A lone histidine sits midway along a helical surface of the target, among aliphatic side chains and a scattering of charges. Its ring can both pack against a neighbour and form hydrogen bonds. The target is a GapR-like DNA-binding domain-containing protein from Phyllobacterium, and the binder is a helical minibinder of 81 residues. Every structure here is a prediction, and each verdict on binding comes from those models, with nothing measured.

Target sequence: MSSNSKLQRLVDKIERLDETIKEHNAEKSEVYKDAKSDGYDVKALRKVIAIRRKGHEKHEEEEATVATYLAELG

Starting binder sequence: SAKKKEEDDEEDAKELKAIIKELIKAMKALMKEASKPDAKKLRKMIKEMDDMLKDDDDPDEMEELISKAISALKEIIKKSL

The predicted pose of the binder on its target:
């Protein structure tokens, strides 16, 4: 297989990956748009999703650290 | 459905990691054709992507890194044509 053919296959793969991420972003945007029309606070919803992904234990550790620093500055 | 959204979010993270793995393969293949400076850039980006896979981090960070990697690949391929 020539190097030009290898390079063309690489281009095709990259373009497919680019399309996949664009579709992912569009689906995500539609979910948030639907949530907003149902009355949800999209900003709060994004935070909830992030917390569930990192885990409540890690989130609570971060909140405790913030609270400790705030008390020290008090 | 909060349970359904949680399952969809886990599936999205797996999908993003699969894309990252494919980009790493593409970057390694392009390093063989690229100039020495471009190969150095690709090696650095591969390390960033490997680190992302290990952290199992925020999909927003993964999406940003994916976009950065695709742009870099397109630019380097254009030079190699």
């Amino acid at each position: 297989m020539s190097s030009n053919s290898k390079l063309q296959r690489l281009v095709d793969k990259i373009e497919r990956l680019d399309e996949t991420i664009k579709e992912h972003n569009a689906e995500k945007s539609e979910v948030y748009k639907d949530a907003k029309s149902d009355g949800y606070d999209v900003k709060a919803l994004r935070k909830v999703i992030a917390i569930r992904r990192k885990g409540h234990e890690k989130h609570e550790e971060e909140e405790a650290t913030v609270a400790t620093y705030l008390a020290e500055l008090g | 459905s909060a349970k359904k959204k949680e399952e969809d979010d886990e599936e999205d993270a797996k999908e993003l990691k699969a894309i990252i793995k494919e980009l790493i393969k593409a970057m390694k293949a392009l390093m063989k054709e690229a100039s020495k400076p471009d190969a150095k850039k690709l090696r650095k980006m591969i390390k960033e992507m490997d680190d992302m896979l290990k952290d199992d981090d925020d999909p927003d960070e993964m999406e940003e890194l994916i976009s950065k990697a695709i742009s870099a690949l397109k630019e380097i391929i254009k030079k190699s044509l």

Each candidate is made from the current lead and compared with it, and all mutations are in the binder. The starting design is the first lead. It has no reliable placement on the target, so its residues have no contacts to describe.

The first candidate, L23A+I70V, shortens a leucine in the binder's first helix and an isoleucine in its third. The pair is expected to hurt. The binder still finds no settled position, so contacts cannot explain the result, although smaller side chains offer less hydrophobic surface to bury in either the fold or an interface.

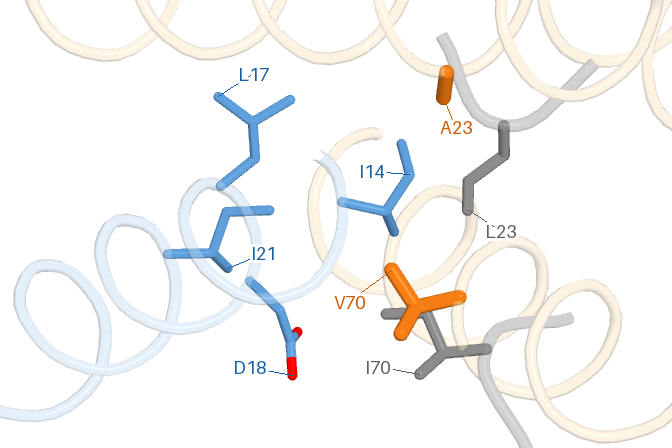
L23A+I70V near target Ile14, Leu17, Asp18 and Ile21, with old side chains in gray, new ones in orange and target residues in blue. Only one of the repeated predictions is pictured each time, with dashes for its possible hydrogen bonds; the discussion ignores those that don't recur across predictions.

Next, I77E+S80N puts a negative charge in place of an isoleucine near the end of the third helix and exchanges a nearby serine for asparagine. This is also expected to hurt, and the placement remains uncertain. Losing a hydrophobic side chain is a plausible cost, but the two mutations cannot be judged separately.

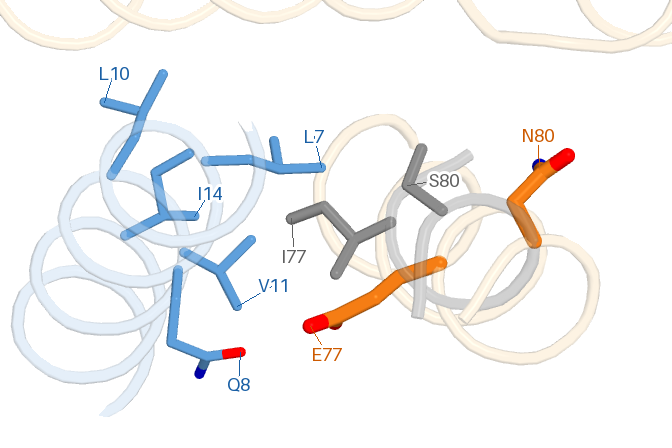
I77E+S80N beside target Leu7, Gln8, Leu10, Val11 and Ile14.

E22I+L30F makes the first helix more hydrophobic at one position and bulkier at another. Relative to the starting design, the combination is expected to hurt. No dependable complex emerges to show why, and the starting design remains the current lead.

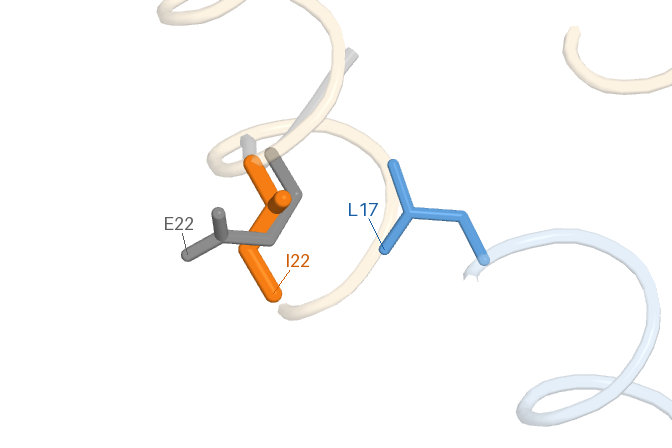
E22I near target Leu17, with the old binder superimposed on the new pose.

D12E+E63N lengthens an acidic side chain in the first helix and replaces one in the third with a shorter, neutral amide. These mutations are expected to help. The binder now takes up a well-defined position, in which its Glu12 lies against target His24 and Lys28, forming a hydrogen bond with the histidine and a salt bridge with the lysine. Binder Asn63 rests on target Ile21 and hydrogen-bonds to Asn25. Glutamate's extra reach and the pairing of amides could both contribute, and both mutations pass into the new lead.

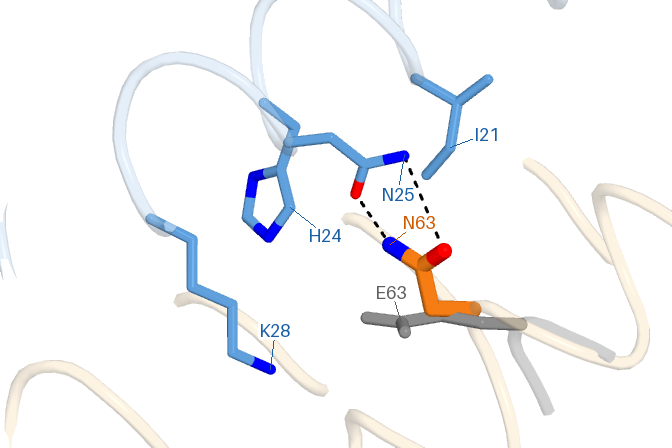
E63N among target Ile21, His24, Asn25 and Lys28.

D8F places an aromatic ring in the first helix, where binder Asp8 has no lasting contact with the target. It is expected to help. Phe8 lies across target His24, Glu27, Lys28 and Val31, probably because a broad ring can cover the valine and the carbon-rich stems of the charged residues as aspartate cannot. Binder Ala2 also reaches target Tyr40, and binder Lys5 meets target Val31 and Leu45, while binder Asn63 loses touch with target Ile21. Phe8 is carried forward.

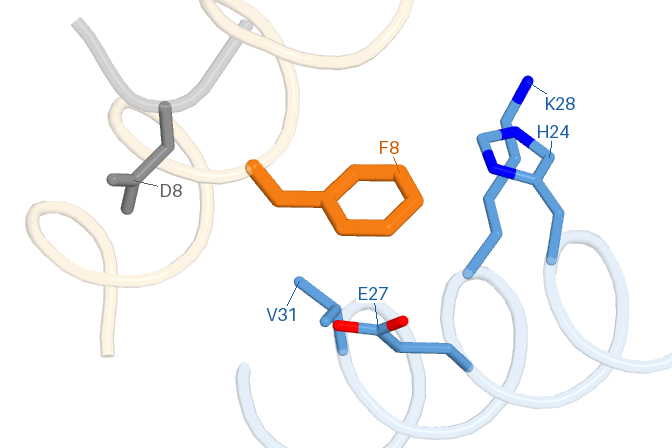
D8F with target His24, Glu27, Lys28 and Val31.

Binder Leu16 leans on target His24, and L16I replaces it with its isomer. The exchange is expected to hurt. Ile16 only grazes the histidine, and a new contact between binder Ile19 and target Leu17 does not appear to compensate. Isoleucine branches closer to the backbone and is somewhat less comfortable in a helix, so shape seems to matter here even when hydrophobicity is preserved.

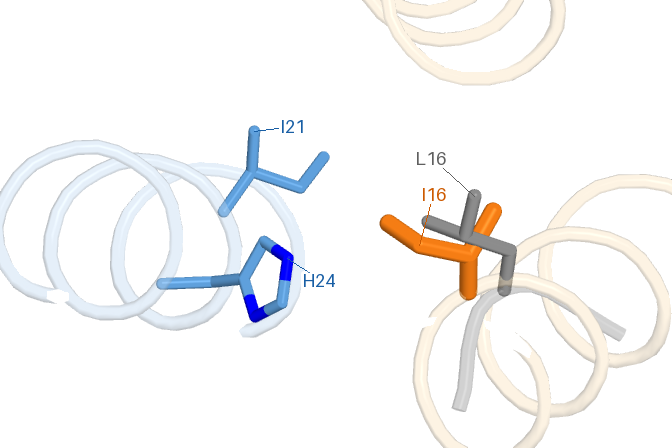
L16I next to target Ile21 and His24.

D56N removes the charge from a binder loop residue that has no consistent partner on the target. It is expected to make little difference. Asn56 likewise stays out of the interface, which probably explains the indifference, and the current lead keeps its aspartate.

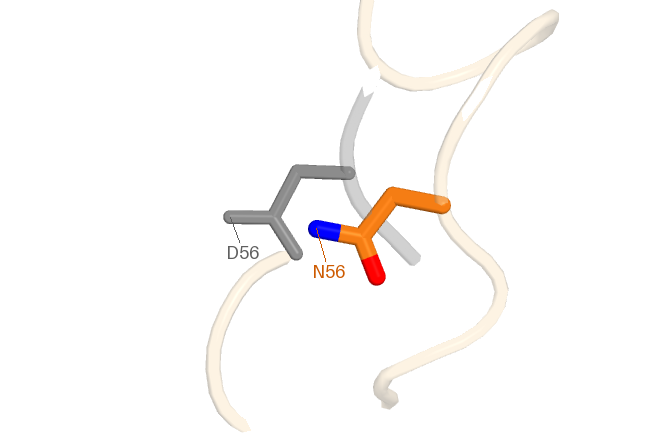
D56N, with no target residue near enough to be drawn.

F8Y+L73A adds a hydroxyl to the binder ring that covers target His24, Glu27, Lys28 and Val31, and trims a third-helix leucine that touches target Ile14. Predicted binding is about the same. Tyr8 gives up His24, keeps the ring's other partners and hydrogen-bonds to the backbone of target Lys28, while Ala73 still meets Ile14. Binder Ala26 and Ile70 pick up target Lys13 and Leu17 respectively, and binder Ile77 loses target Leu10. Gains and losses may cancel, or both mutations may simply be tolerated. Neither is kept.

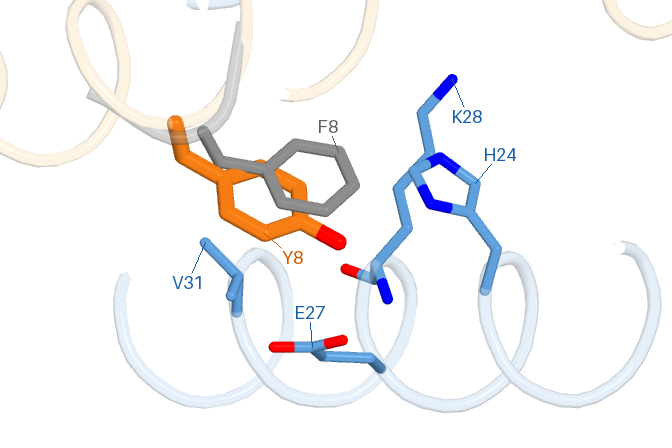
F8Y alongside target His24, Glu27, Lys28 and Val31.

D57W+I77Y introduces large aromatics at binder Asp57, a loop residue that just brushes target Arg53, and at binder Ile77, which sits against target Leu10, Val11 and Ile14. This candidate is expected to hurt badly, and the binder can no longer be placed with confidence. Tyrosine may be too bulky or polar for that aliphatic patch. A preference for isoleucine would also fit the earlier candidate containing I77E, but neither isolates the position, and the tryptophan could be responsible here.

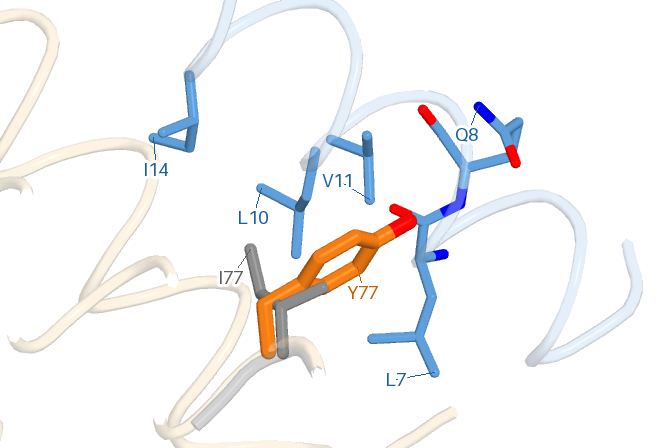
I77Y near target Leu7, Leu10, Val11 and Ile14, with the variant superimposed on the earlier design's pose.

In L30K+E33L, binder Leu30, which touches target Leu10, becomes charged, while binder Glu33, which touches target Leu7, becomes hydrophobic. The mutations are expected to hurt a great deal. Again the model yields no trustworthy arrangement. A lysine charge facing a leucine could be costly to bury, although the part played by E33L is unknown.

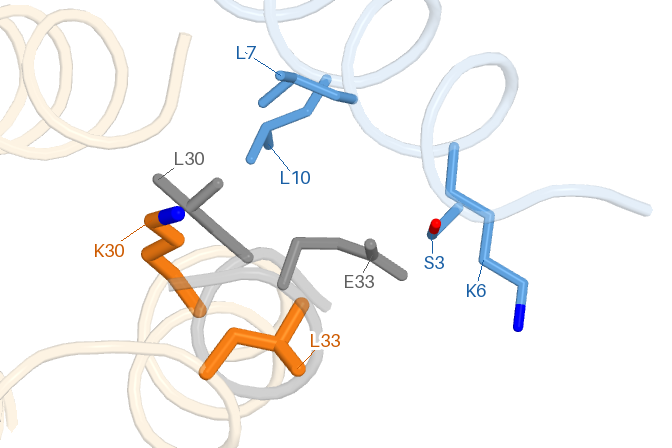
L30K+E33L near target Ser3, Lys6, Leu7 and Leu10.

L73V returns to the binder leucine that contacts target Ile14, this time changing it alone. The expected effect is neutral. Val73 maintains that contact, and binder Ala26 gains one with target Lys13. Together with the alanine variant, this suggests that position 73 accepts nonpolar side chains of several sizes. The current lead retains leucine.

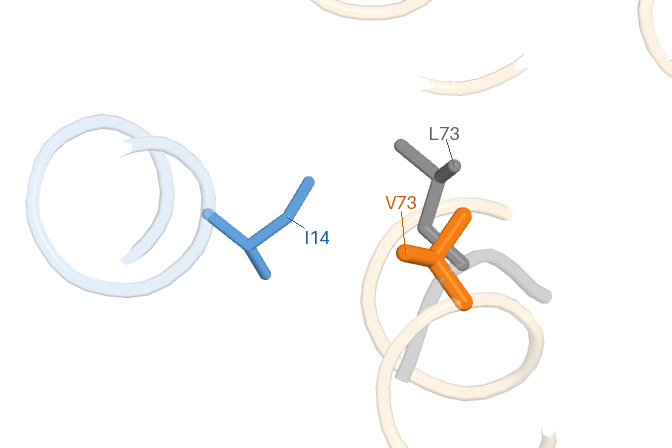
L73V beside target Ile14.

L16R+I66T makes two binder positions polar: Leu16, which rests on target His24, and Ile66, which rests on target Ile21. Together they are expected to hurt severely, leaving the binder without a defined position. Arginine brings a long, charged chain to a spot where even isoleucine is disfavoured, and threonine offers Ile21 less nonpolar surface. Either could disrupt the middle of the interface.

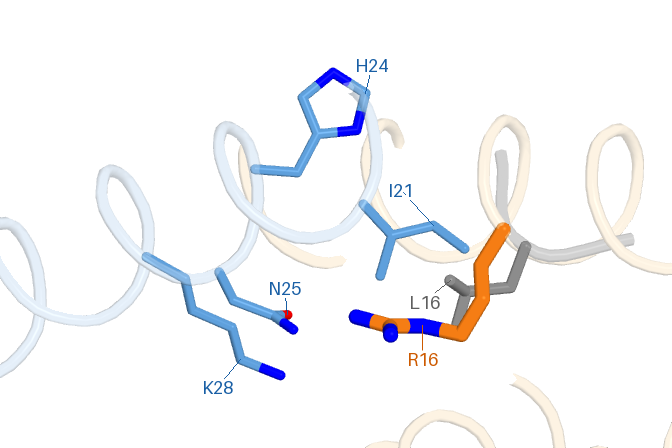
L16R with target Ile21, His24, Asn25 and Lys28.

K4R+E12Q alters binder Lys4, in glancing contact with target Asp34, and neutralizes binder Glu12, which hydrogen-bonds to target His24 and pairs with the charge of Lys28. The candidate is expected to hurt. Arg4 finds no stable partner, and Gln12 only skims His24 and Lys28. Binder Phe8 and Leu16 also come away from the histidine. New contacts link binder Ser1, Glu15 and Ile19 to target Asp38, His24 and Leu17 respectively. The lost salt bridge and rearranged packing are likely costs, though K4R may contribute.

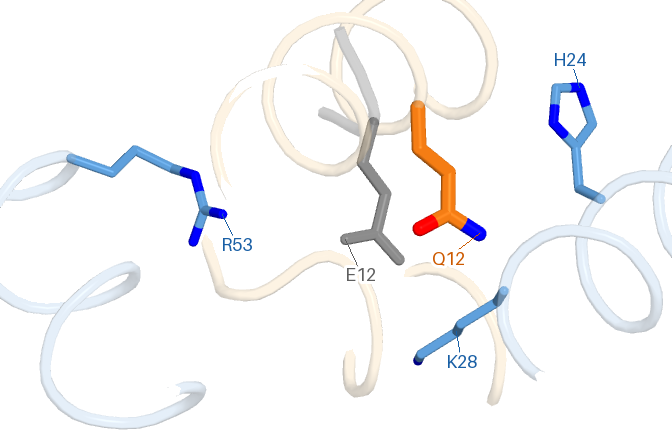
E12Q near target His24, Lys28 and Arg53.

D9Y+A26V enlarges two residues of the first helix. Binder Asp9 touches target Ile49 and makes a backbone hydrogen bond to Arg53, while binder Ala26 scarcely reaches target Leu10, Lys13 and Ile14. The enlargement is expected to help. Tyr9 spreads over target Val31, Tyr32, Leu45, Arg46 and Ile49, and Val26 settles against target Lys13 and Ile14. Binder Lys5 gains a salt bridge to target Asp38 but leaves Leu45, binder Ala2 leaves target Tyr40, and binder Glu12 loses its hydrogen bond to the histidine. Both new side chains plausibly fill underused space, and they enter the current lead together.

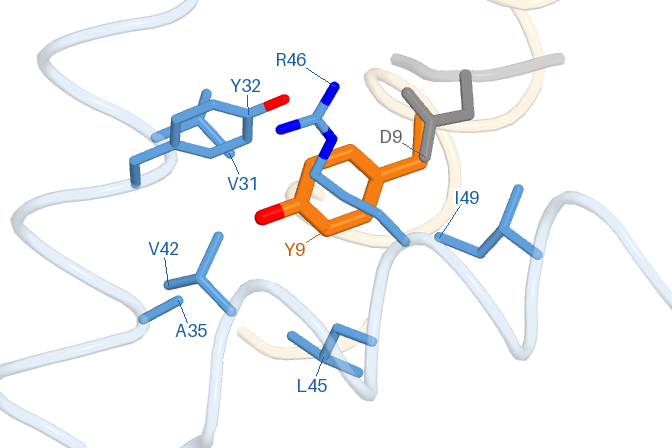
D9Y among target Val31, Tyr32, Leu45, Arg46 and Ile49.

K25P puts proline into the first helix at binder Lys25, which makes no persistent contact with the target. Although proline usually strains a helix, the mutation is expected to help. Pro25 has no regular target partner either. Elsewhere, binder Lys5 gains target Tyr40, binder Glu10 gains target Ile49, and binder Lys74 approaches the like charge of target Lys22. Binder Tyr9 loses target Tyr32, and binder Glu12 loses its packing on target His24 and its salt bridge to Lys28. The helix may shift, but these mixed changes do not clearly explain the gain. The proline is carried forward.

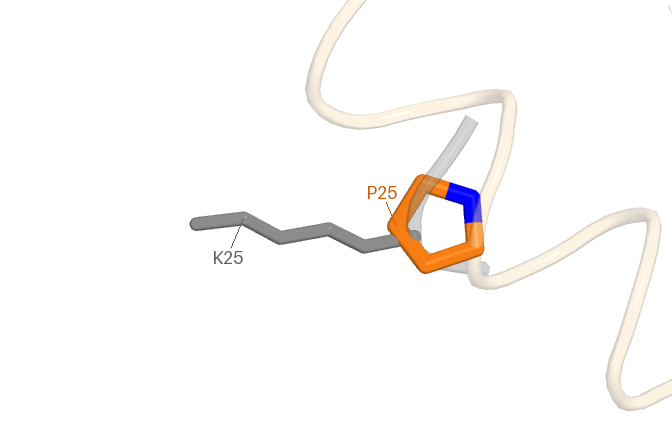
K25P, with no target residue close enough to appear.

K5L replaces a binder lysine that runs along target Val31, Asp34, Ala35 and Tyr40 and forms a salt bridge with Asp38. This mutation is expected to hurt greatly. Leu5 keeps Val31 but otherwise turns to target Tyr32, Leu45 and Ile49. Binder Tyr9 loses target Val31 and Leu45, and binder Glu10 loses target Ile49, although binder Ser1 gains target Asp34 and Asp38 and binder Ala2 regains target Tyr40. Leucine seems both to forfeit the salt bridge and to compete with Tyr9 for the same patch.

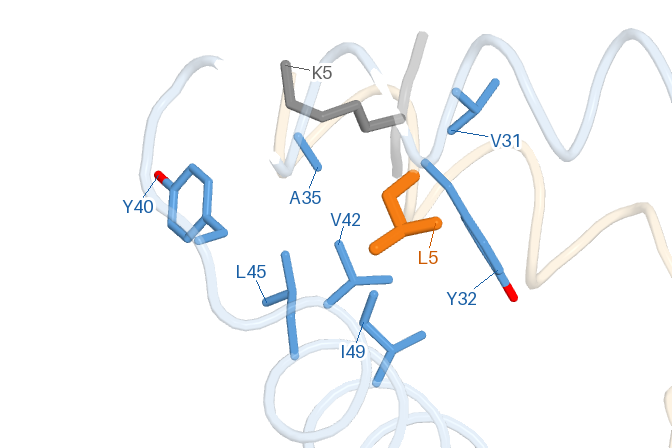
K5L with target Val31, Tyr32, Ala35, Tyr40, Leu45 and Ile49.

The best design overall therefore carries D8F+D9Y+D12E+K25P+A26V+E63N. It is predicted to bind far better than the starting design, with a confidently modelled interface.

Final binder sequence: SAKKKEEFYEEEAKELKAIIKELIPVMKALMKEASKPDAKKLRKMIKEMDDMLKDDDDPDEMNELISKAISALKEIIKKSL

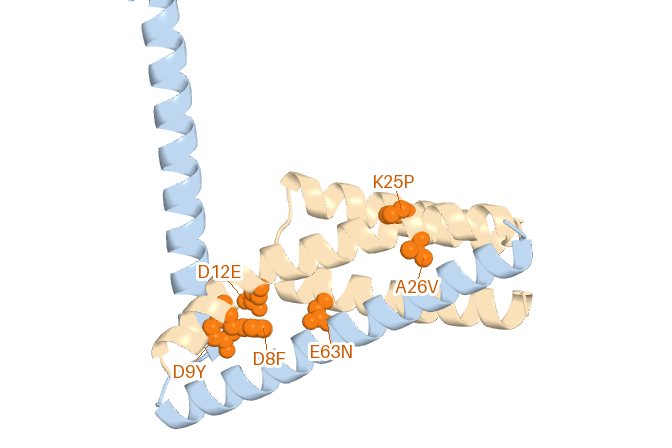
The final complex, with the target in pale blue, the binder in pale orange and side chains that differ from the start as orange spheres.

For this target, the predictions favor two binder helices laid along its aliphatic surface, with aromatic rings near one end. Phenylalanine at binder position 8 covers the target from His24 to Val31, and tyrosine appears tolerated there. Tyrosine at position 9, introduced together with Val26, covers target Val31, Leu45 and Ile49. Binder Leu16 meets target His24, binder Ile19 and Ile66 meet target Ile21, and binder Leu23 meets target Leu17. Binder Val26, Leu73 and Ile77 gather around target Ile14, with some latitude in size at position 73.

Around these contacts, the models favor matched polar partners. Binder Lys5 and Lys74 pair with target Asp38 and Asp18 respectively, while binder Glu15 and Asn63 hydrogen-bond to target His24 and Asn25. Acidic residues answer the target's basic ones: binder Glu12 ends up paired with target Arg46, binder Asp57 with target Arg53, and binder Asp60 with target Lys28 and Arg46.

The clearest things to avoid, from single mutations, are leucine at binder position 5 and isoleucine at 16. With less certainty, since those mutations come in pairs, the predictions also favor keeping the charge at 12, the side-chain size at 23 and 70, and aliphatic residues at 30, 66 and 77.